# Mutations in a minibinder against a Hoeflea response regulator

The target is the response regulator of citrate/malate metabolism from Hoeflea, or possibly one domain of it.

Target sequence: MINTHSILVIEDDETDYDIVRRNFSKVAGHAFEIFHCVNVEDAIDLLSKKSIDLVLLDNHLGPEIDIRASLPRLRKAGYTNPIGILSSDVENETVEQFDSLGGDFRMSKDELDPKAIQFFLNELSKSALPNDCDEDYS

Starting minibinder sequence: MSEEAEELLKKLFKTLADKIVRKLGYKDLDDFNEKKGKNPTAEELFKIVEENPDKFTYGERFQAFLMVQRVKKVKAELKALQ

Predicted structure:
Amino acid sequence: MINTHSILVIEDDETDYDIVRRNFSKVAGHAFEIFHCVNVEDAIDLLSKKSIDLVLLDNHLGPEIDIRASLPRLRKAGYTNPIGILSSDVENETVEQFDSLGGDFRMSKDELDPKAIQFFLNELSKSALPNDCDEDYS
Amino acid sequence: MSEEAEELLKKLFKTLADKIVRKLGYKDLDDFNEKKGKNPTAEELFKIVEENPDKFTYGERFQAFLMVQRVKKVKAELKALQ
Repeated sequence: MINTHSILVIEDDETDYDIVRRNFSKVAGHAFEIFHCVNVEDAIDLLSKKSIDLVLLDNHLGPEIDIRASLPRLRKAGYTNPIGILSSDVENETVEQFDSLGGDFRMSKDELDPKAIQFFLNELSKSALPNDCDEDYS
Repeated sequence: MSEEAEELLKKLFKTLADKIVRKLGYKDLDDFNEKKGKNPTAEELFKIVEENPDKFTYGERFQAFLMVQRVKKVKAELKALQ
């Protein structure tokens, strides 16, 4: 059985979001639902209402907003599942700091093709098994 | 392929490889290479990560996958120039 995975894309550029959505639509064999927010505030609100399995976070969400601000806010809001950083910068010291900021992986936007999407959906399916680390109650 | 792109790929590979081999108990990639007698390929790093699921996070597994794709792209571009 294929579990439906909920993916949140945080991206303020409509063209970039359309490219991401189109690449997801090319992937067969997985059930997934994509949510889109253009800023961290709306993303935090959505996270309080929906169970999200993966966040894809654009490195820049405005002229003075990058992952140094947005990543810690997502984690402080209580989101504990994976966060991937989408970046187009070739030399970006912030990108190398993504894991210390609470991110799980990074990639350029052009690397988010159907093959990469297939891979991370497969890995999410492995993690979706009911073996999560919630403590037992006696 | 530009010289800048090759240099970035080398930096990304070393960063990933250091992280992976440290989880295997080596000091860094240089230590691993010295003891193994050769540099690992991206495919070998990904195999190590796949074979040790309890040691590596979701993000580390994906980063190893991406490195294989990046190296394949470079090899394909070099082959196309022949």

All structures and effects on binding described here are computed predictions, not measurements.

## L12Y

The L12Y design ranks about level with the starting sequence, which remains the baseline. Leu12, in the binder's first helix, only grazes target Arg106. Tyrosine reaches further, lying against target Val90 and Arg106 and hydrogen bonding to the Val90 backbone, but these added contacts bring no evident benefit.

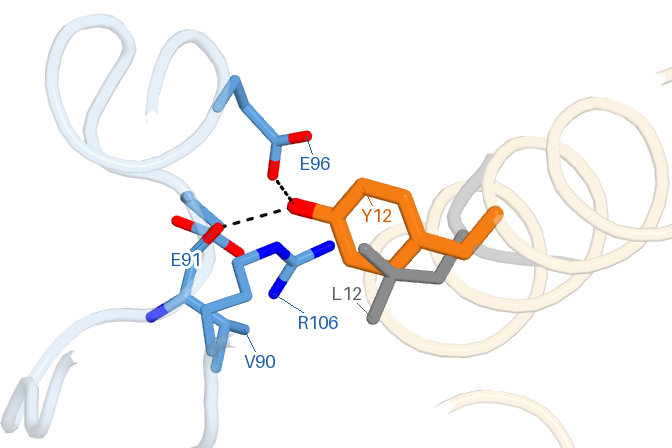
L12Y near target Val90, Glu91, Glu96 and Arg106, with the old side chain in gray, the new one in orange and target residues in blue. Only one of the repeated predictions is pictured each time, with dashes for its possible hydrogen bonds; the text follows the consensus of the predictions, so the two can differ.

## L66K

L66K is predicted to impair binding severely. Leu66, in the binder's fourth helix, rests against target Met107, and with lysine the complex can no longer be modelled reliably. A likely reason is that a charged group is costly to bury at a nonpolar contact.

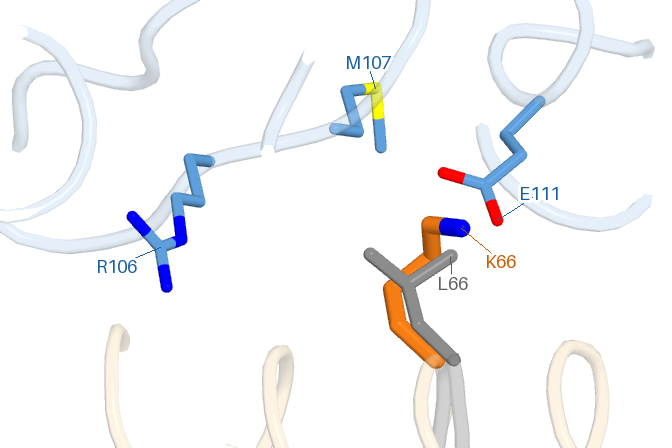
L66K with target Arg106, Met107 and Glu111.

## K19M/F46D/F62W/F65N

Together, K19M/F46D/F62W/F65N rank far worse, and no dependable binding mode emerges. In the baseline, binder Lys19 pairs with target Asp99, while binder Phe46, Phe62 and Phe65 converge on target Phe119. The mutations remove that charge pair, make positions 46 and 65 polar and enlarge the ring at 62. Their separate effects cannot be resolved.

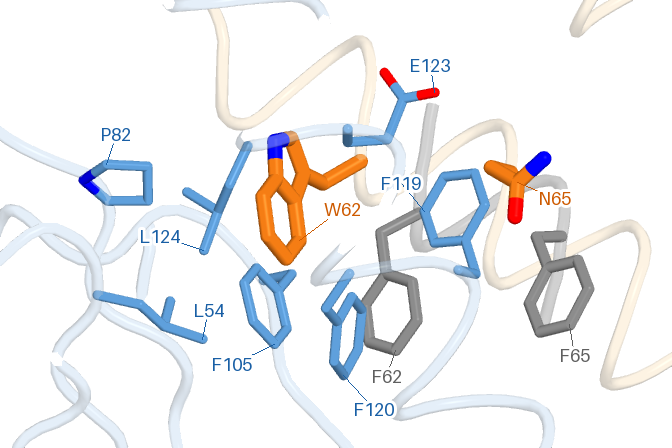
F62W and F65N with target Phe105, Phe119, Phe120 and nearby residues.

## E50M

E50M is predicted to improve binding and becomes the baseline. Glu50, in the binder's third helix, has no lasting contact with the target, whereas methionine settles against target Phe119. A flexible nonpolar chain probably covers this ring better than a carboxylate can. Binder Lys73 also gains a salt bridge to target Asp110, which may contribute.

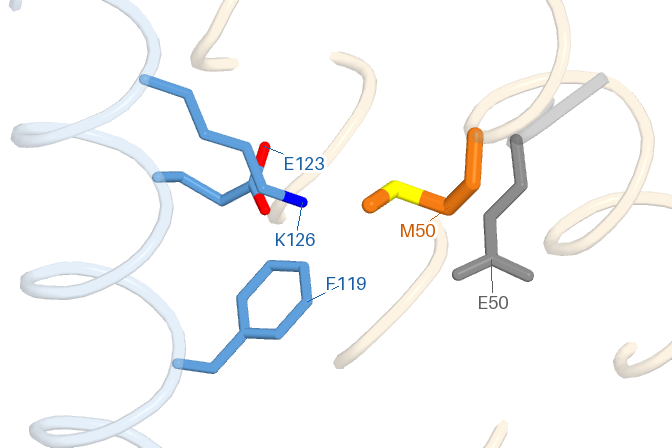
E50M with target Phe119, Glu123 and Lys126.

## A5E/Y58K/Q63R/K73R

The A5E/Y58K/Q63R/K73R design ranks better, and all four mutations join E50M in the baseline. The binder shifts on the target. Its Tyr58 had lain among target Pro82, Phe105, Phe120, Glu123 and Leu124; Lys58 instead runs along Leu124 and Ala128, hydrogen bonding to the Leu124 backbone. Binder Phe62 leaves target Met107 and Ala116 and takes up Pro82, Glu123 and Leu124.

Binder Gln63 had touched target Phe105 and bonded to the Arg106 backbone. Arg63 lies against target Phe98 and Phe105 and pairs with Asp99, which binder Lys19 releases. Arginine suits such a site, offering a flat group for aromatic rings and a charge for the acid. Binder position 5 stays out of contact, and Arg73 drops the bridge to target Asp110. The gain cannot be assigned to any one mutation.

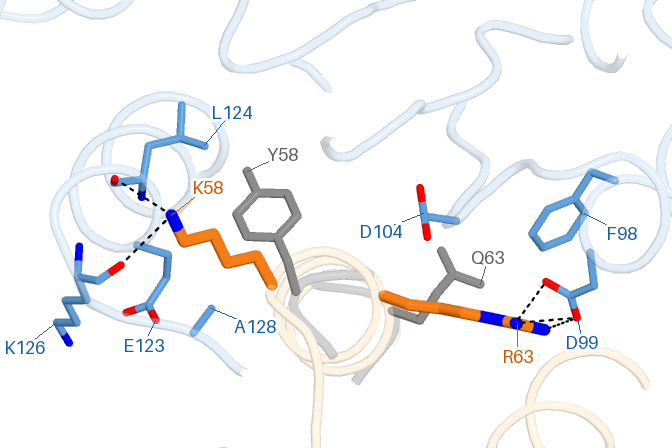
Y58K and Q63R with target Phe98, Asp99, Leu124, Ala128 and nearby residues.

## G59Y

With G59Y, predicted binding is much weaker. Gly59, in the binder's fourth helix, just brushes target Pro82, Asp104 and Phe105. Tyrosine contacts target Pro82 and Phe120, but the binder moves, and its Phe62 trades Pro82, Glu123 and Leu124 for the earlier partners Met107 and Ala116. Glycine probably allows a close approach that a large ring obstructs.

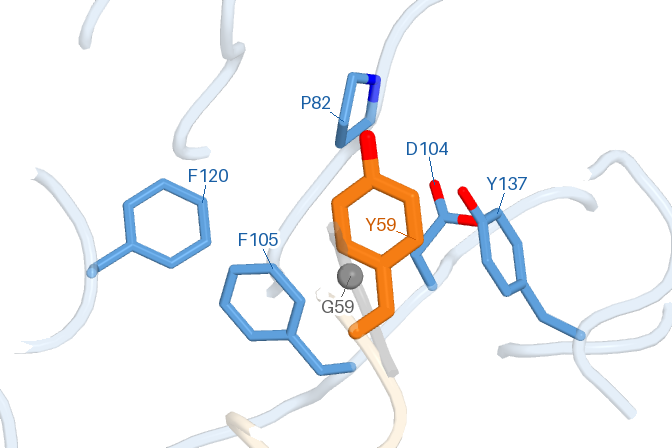
G59Y with target Pro82, Asp104, Phe105, Phe120 and Tyr137.

## D54E

D54E leaves predicted binding essentially unchanged and is not retained. Both aspartate and glutamate at this binder loop position only skim target Leu129. The longer side chain keeps the same charge and finds no new partner.

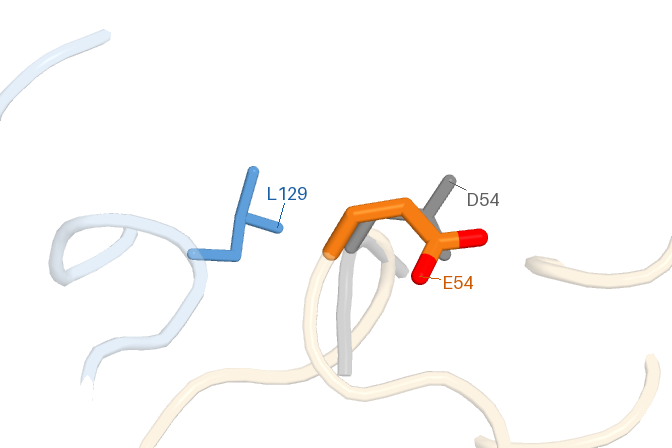
D54E beside target Leu129.

## F56M

The ranking hardly moves with F56M, so the baseline stands. Phe56, in the same binder loop, has a marginal contact with target Leu129 that methionine does not keep. Binder Leu66 also loses contact with target Phe105, without apparent cost.

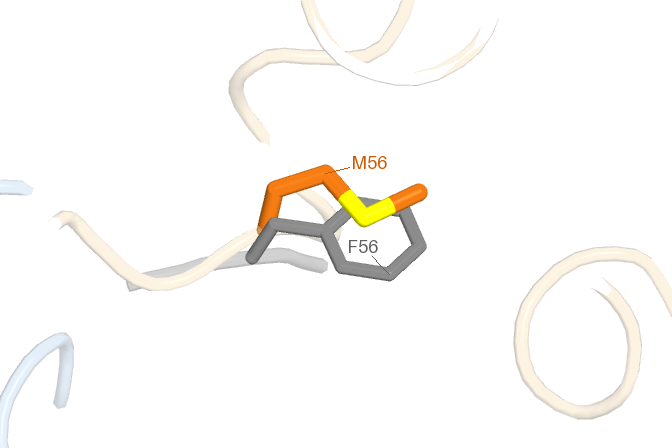
F56M, with no target residue close enough to be drawn.

## L8F/F56Q/R63W/R70Y

L8F/F56Q/R63W/R70Y is predicted to impair binding greatly, leaving the binder's placement uncertain. Binder Leu8 and Phe56 are peripheral in the baseline, but Arg63 and Arg70 form salt bridges with target Asp99 and Glu111. Exchanging both arginines for neutral aromatic residues is a plausible cause, although neither exchange is tested alone.

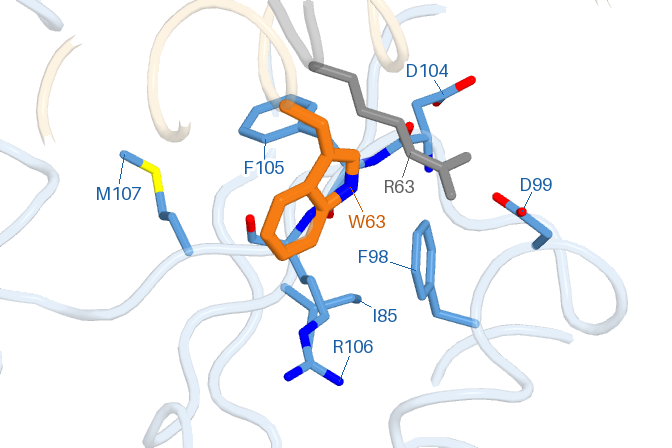
R63W laid onto the baseline pose, with target Phe98, Asp99, Phe105 and nearby residues.

## K58W

K58W ranks far below the baseline. Binder Lys58 loses its backbone hydrogen bond to target Leu124 and its contact with Ala128, while tryptophan spreads over target Leu54, Pro82, Phe105, Phe120, Glu123 and Leu124. The binder shifts, and its Phe62 returns toward target Met107 and Ala116, even as Arg73 gains a bridge to target Asp110. Like the original tyrosine, tryptophan appears to compete with Phe62 for the same patch, so its broad contact is a poor guide to the outcome.

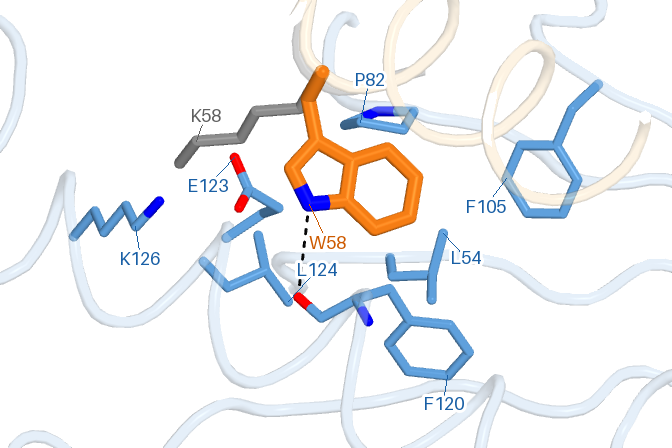
K58W with target Leu54, Pro82, Phe105, Phe120, Leu124 and nearby residues.

## F65M

The F65M design ranks worse. Phe65, in the binder's fourth helix, covers target Lys115, Ala116 and Phe119. Methionine keeps the latter two and reaches Phe120, but gives up Lys115, and binder Arg70 fits less closely against target Glu111. A broad, rigid ring may match this helical surface better than a flexible chain.

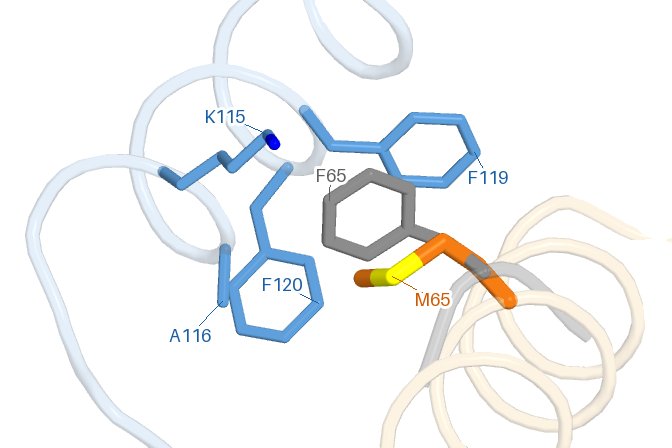
F65M with target Lys115, Ala116, Phe119 and Phe120.

## M50F/K58N/G59I/F62I

A large loss of binding is predicted for M50F/K58N/G59I/F62I. On the binder, Phe50 misses the contact that methionine makes with target Phe119, Asn58 moves from target Leu124 to Glu123, and Ile62 no longer reaches target Pro82 or Leu124. Binder Ile59 presses against target Pro82, Asp104 and Phe105, and Arg63 comes away from Phe105. Poorer coverage and crowding at position 59 may both contribute.

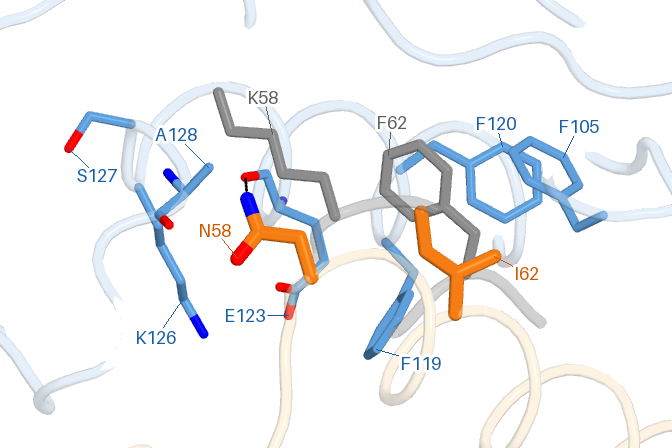
F62I and K58N with target Phe105, Phe119, Phe120, Glu123 and nearby residues.

## K55Y

K55Y has no clear effect on predicted binding and is not carried forward. Binder Lys55 lightly touches target Leu129, and tyrosine makes no persistent contact. A distant contact appears between binder Glu4 and target Glu91, but this loop position itself seems to matter little.

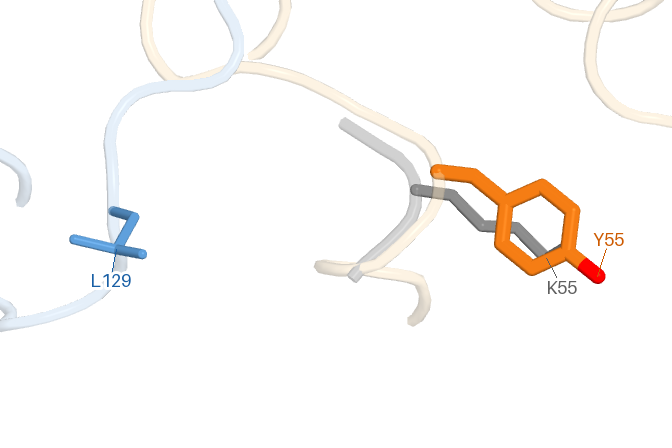
K55Y near target Leu129.

## L12N/G59E/F62T/R70H

Combining L12N/G59E/F62T/R70H gives a much worse ranking. Binder Asn12 and His70 make no sustained contact, and Thr62 retains only target Phe105 and Phe120. In a shifted pose, binder Glu59 contacts target Phe98 and Phe105, hydrogen bonds to the backbone at Asp104 and Arg106, and forms a salt bridge with Arg106. Binder Arg63 takes over the pairing with target Glu111 from position 70. The new polar contacts apparently fail to offset the losses, which include the bridge from binder Lys11 to target Glu96.

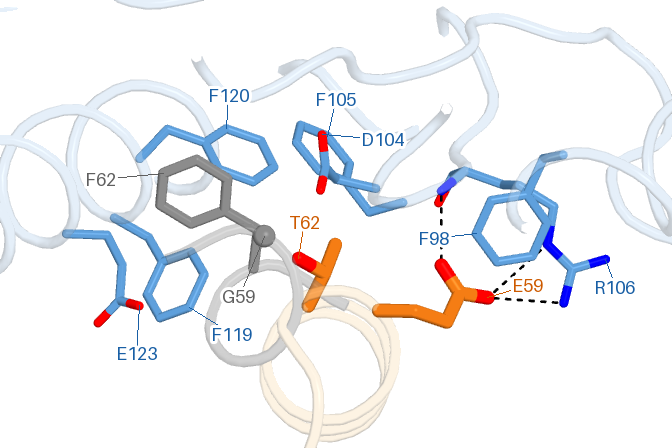
F62T and G59E with target Phe98, Asp104, Phe105, Arg106, Phe120 and nearby residues.

## R70K

R70K ranks on a par with the baseline, which keeps arginine. Arg70, in the binder's fourth helix, lies against target Glu111, forms a salt bridge with it and hydrogen bonds to the target's Arg106 backbone. Lysine preserves only the salt bridge, suggesting that positive charge is the useful feature here.

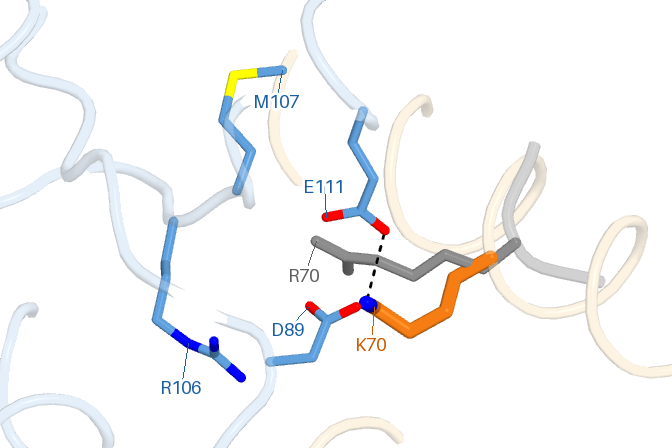
R70K with target Asp89, Arg106, Met107 and Glu111.

## R61D/F62L/R63Q/F65H

The mutations R61D/F62L/R63Q/F65H are predicted to impair binding sharply. Binder Asp61 puts a negative charge beside target Glu123, where arginine had formed a salt bridge. Binder Leu62 loses target Pro82 and Leu124, Gln63 keeps only Phe105, and His65 keeps only Phe119. Binder Met50 also leaves target Phe119, while Lys19 regains target Asp99. Repulsion and reduced nonpolar contact probably share the cost.

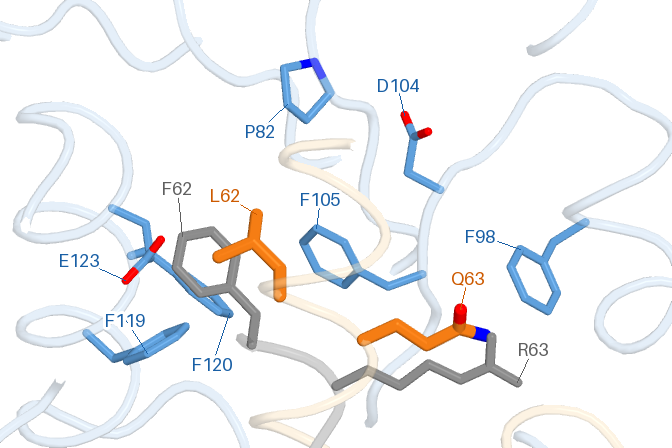
F62L and R63Q with target Pro82, Phe98, Phe105, Phe119, Phe120 and nearby residues.

## T57P/K58R/R61F/R70P

T57P/K58R/R61F/R70P ranks far worse and yields no trustworthy model of the complex. Binder Thr57 is only at the rim, near target Leu129 and Asn131, but replacing Arg61 and Arg70 removes the charges that pair with target Glu123 and Glu111. Proline at 70 may also distort the binder's fourth helix. The part played by K58R is unknown.

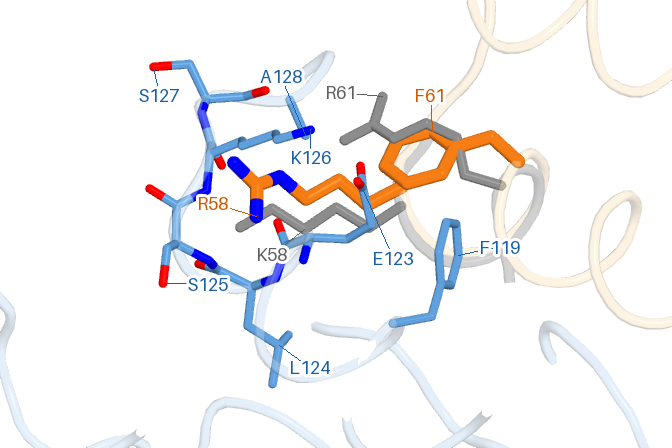
K58R and R61F laid onto the baseline pose, with target Phe119, Glu123, Leu124, Ala128 and nearby residues.

## K58R/F62K/F65H/R70K

For K58R/F62K/F65H/R70K, predicted binding falls steeply, and the binder cannot be placed with confidence. R70K is tolerated alone, which points to the other mutations. F62K is a likely contributor, since it introduces a charge where the binder's ring meets target Phe105, Phe119 and Phe120, but it is not isolated from K58R and F65H.

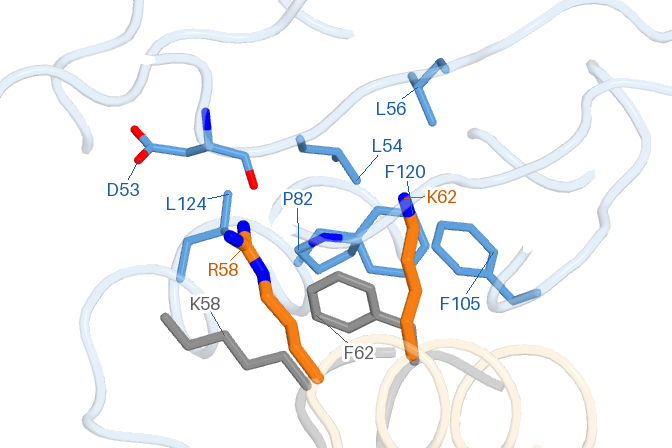
F62K and K58R laid onto the baseline pose, with target Pro82, Phe105, Phe120, Leu124 and nearby residues.

## F62Q

On its own, F62Q is predicted to impair binding substantially. Glutamine keeps contact with target Pro82, Phe105 and Phe120 but loses Phe119, Glu123 and Leu124. Binder Arg61 draws closer to target Glu123, and binder Lys11 parts from target Glu96. A polar amide seems a poor substitute for a ring spanning this largely hydrophobic patch.

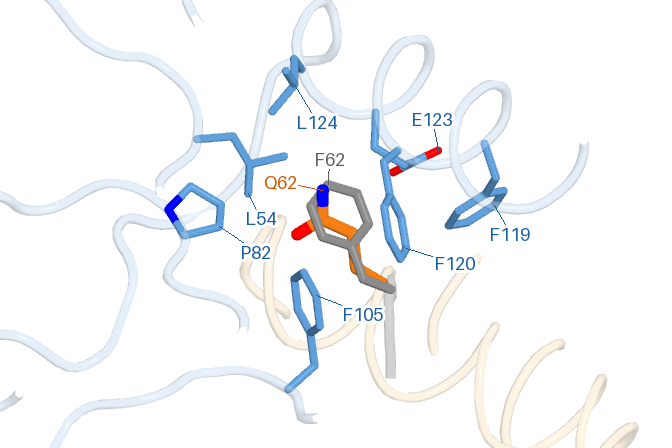
F62Q with target Pro82, Phe105, Phe119, Phe120, Glu123, Leu124 and Leu54.

## Final design and target preferences

The best design carries A5E/E50M/Y58K/Q63R/K73R. It ranks far better than the starting sequence, and its interface is predicted with confidence.

Final sequence: MSEEEEELLKKLFKTLADKIVRKLGYKDLDDFNEKKGKNPTAEELFKIVMENPDKFTKGERFRAFLMVQRVKRVKAELKALQ

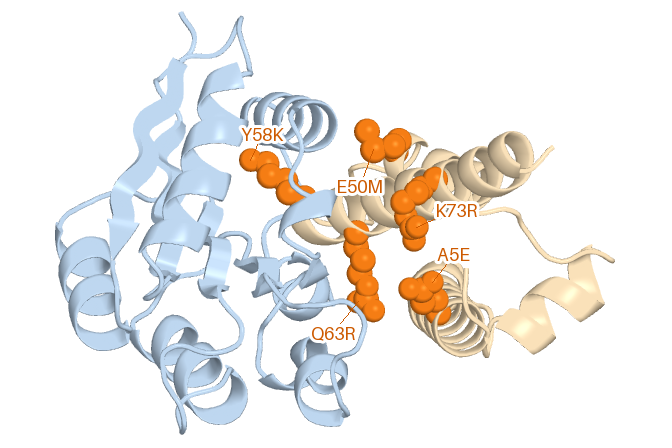
The final complex, with the target in pale blue, the binder in pale orange and side chains that differ from the start as orange spheres.

The predictions favor a hydrophobic face on the binder's fourth helix, set against target Phe105, Met107, Phe119 and Phe120. Phenylalanine is preferred at binder positions 62 and 65, and leucine over lysine at 66. Binder Phe46 and Met50 complete the cover of target Phe119. Glycine at binder position 59 and slender lysine at 58 appear to leave Phe62 room to reach target Pro82 and Leu124.

Around this core, the favored design pairs binder Arg61, Arg63, Arg70 and Lys11 with target Glu123, Asp99, Glu111 and Glu96, respectively. Only position 70 among these is mutated alone, and lysine serves there about equally well. Single mutations at binder position 12 and in the loop at 54 to 56 make little difference. The predictions disfavor polar or charged residues in the core and bulky rings at 58 or 59, however much new contact those rings make.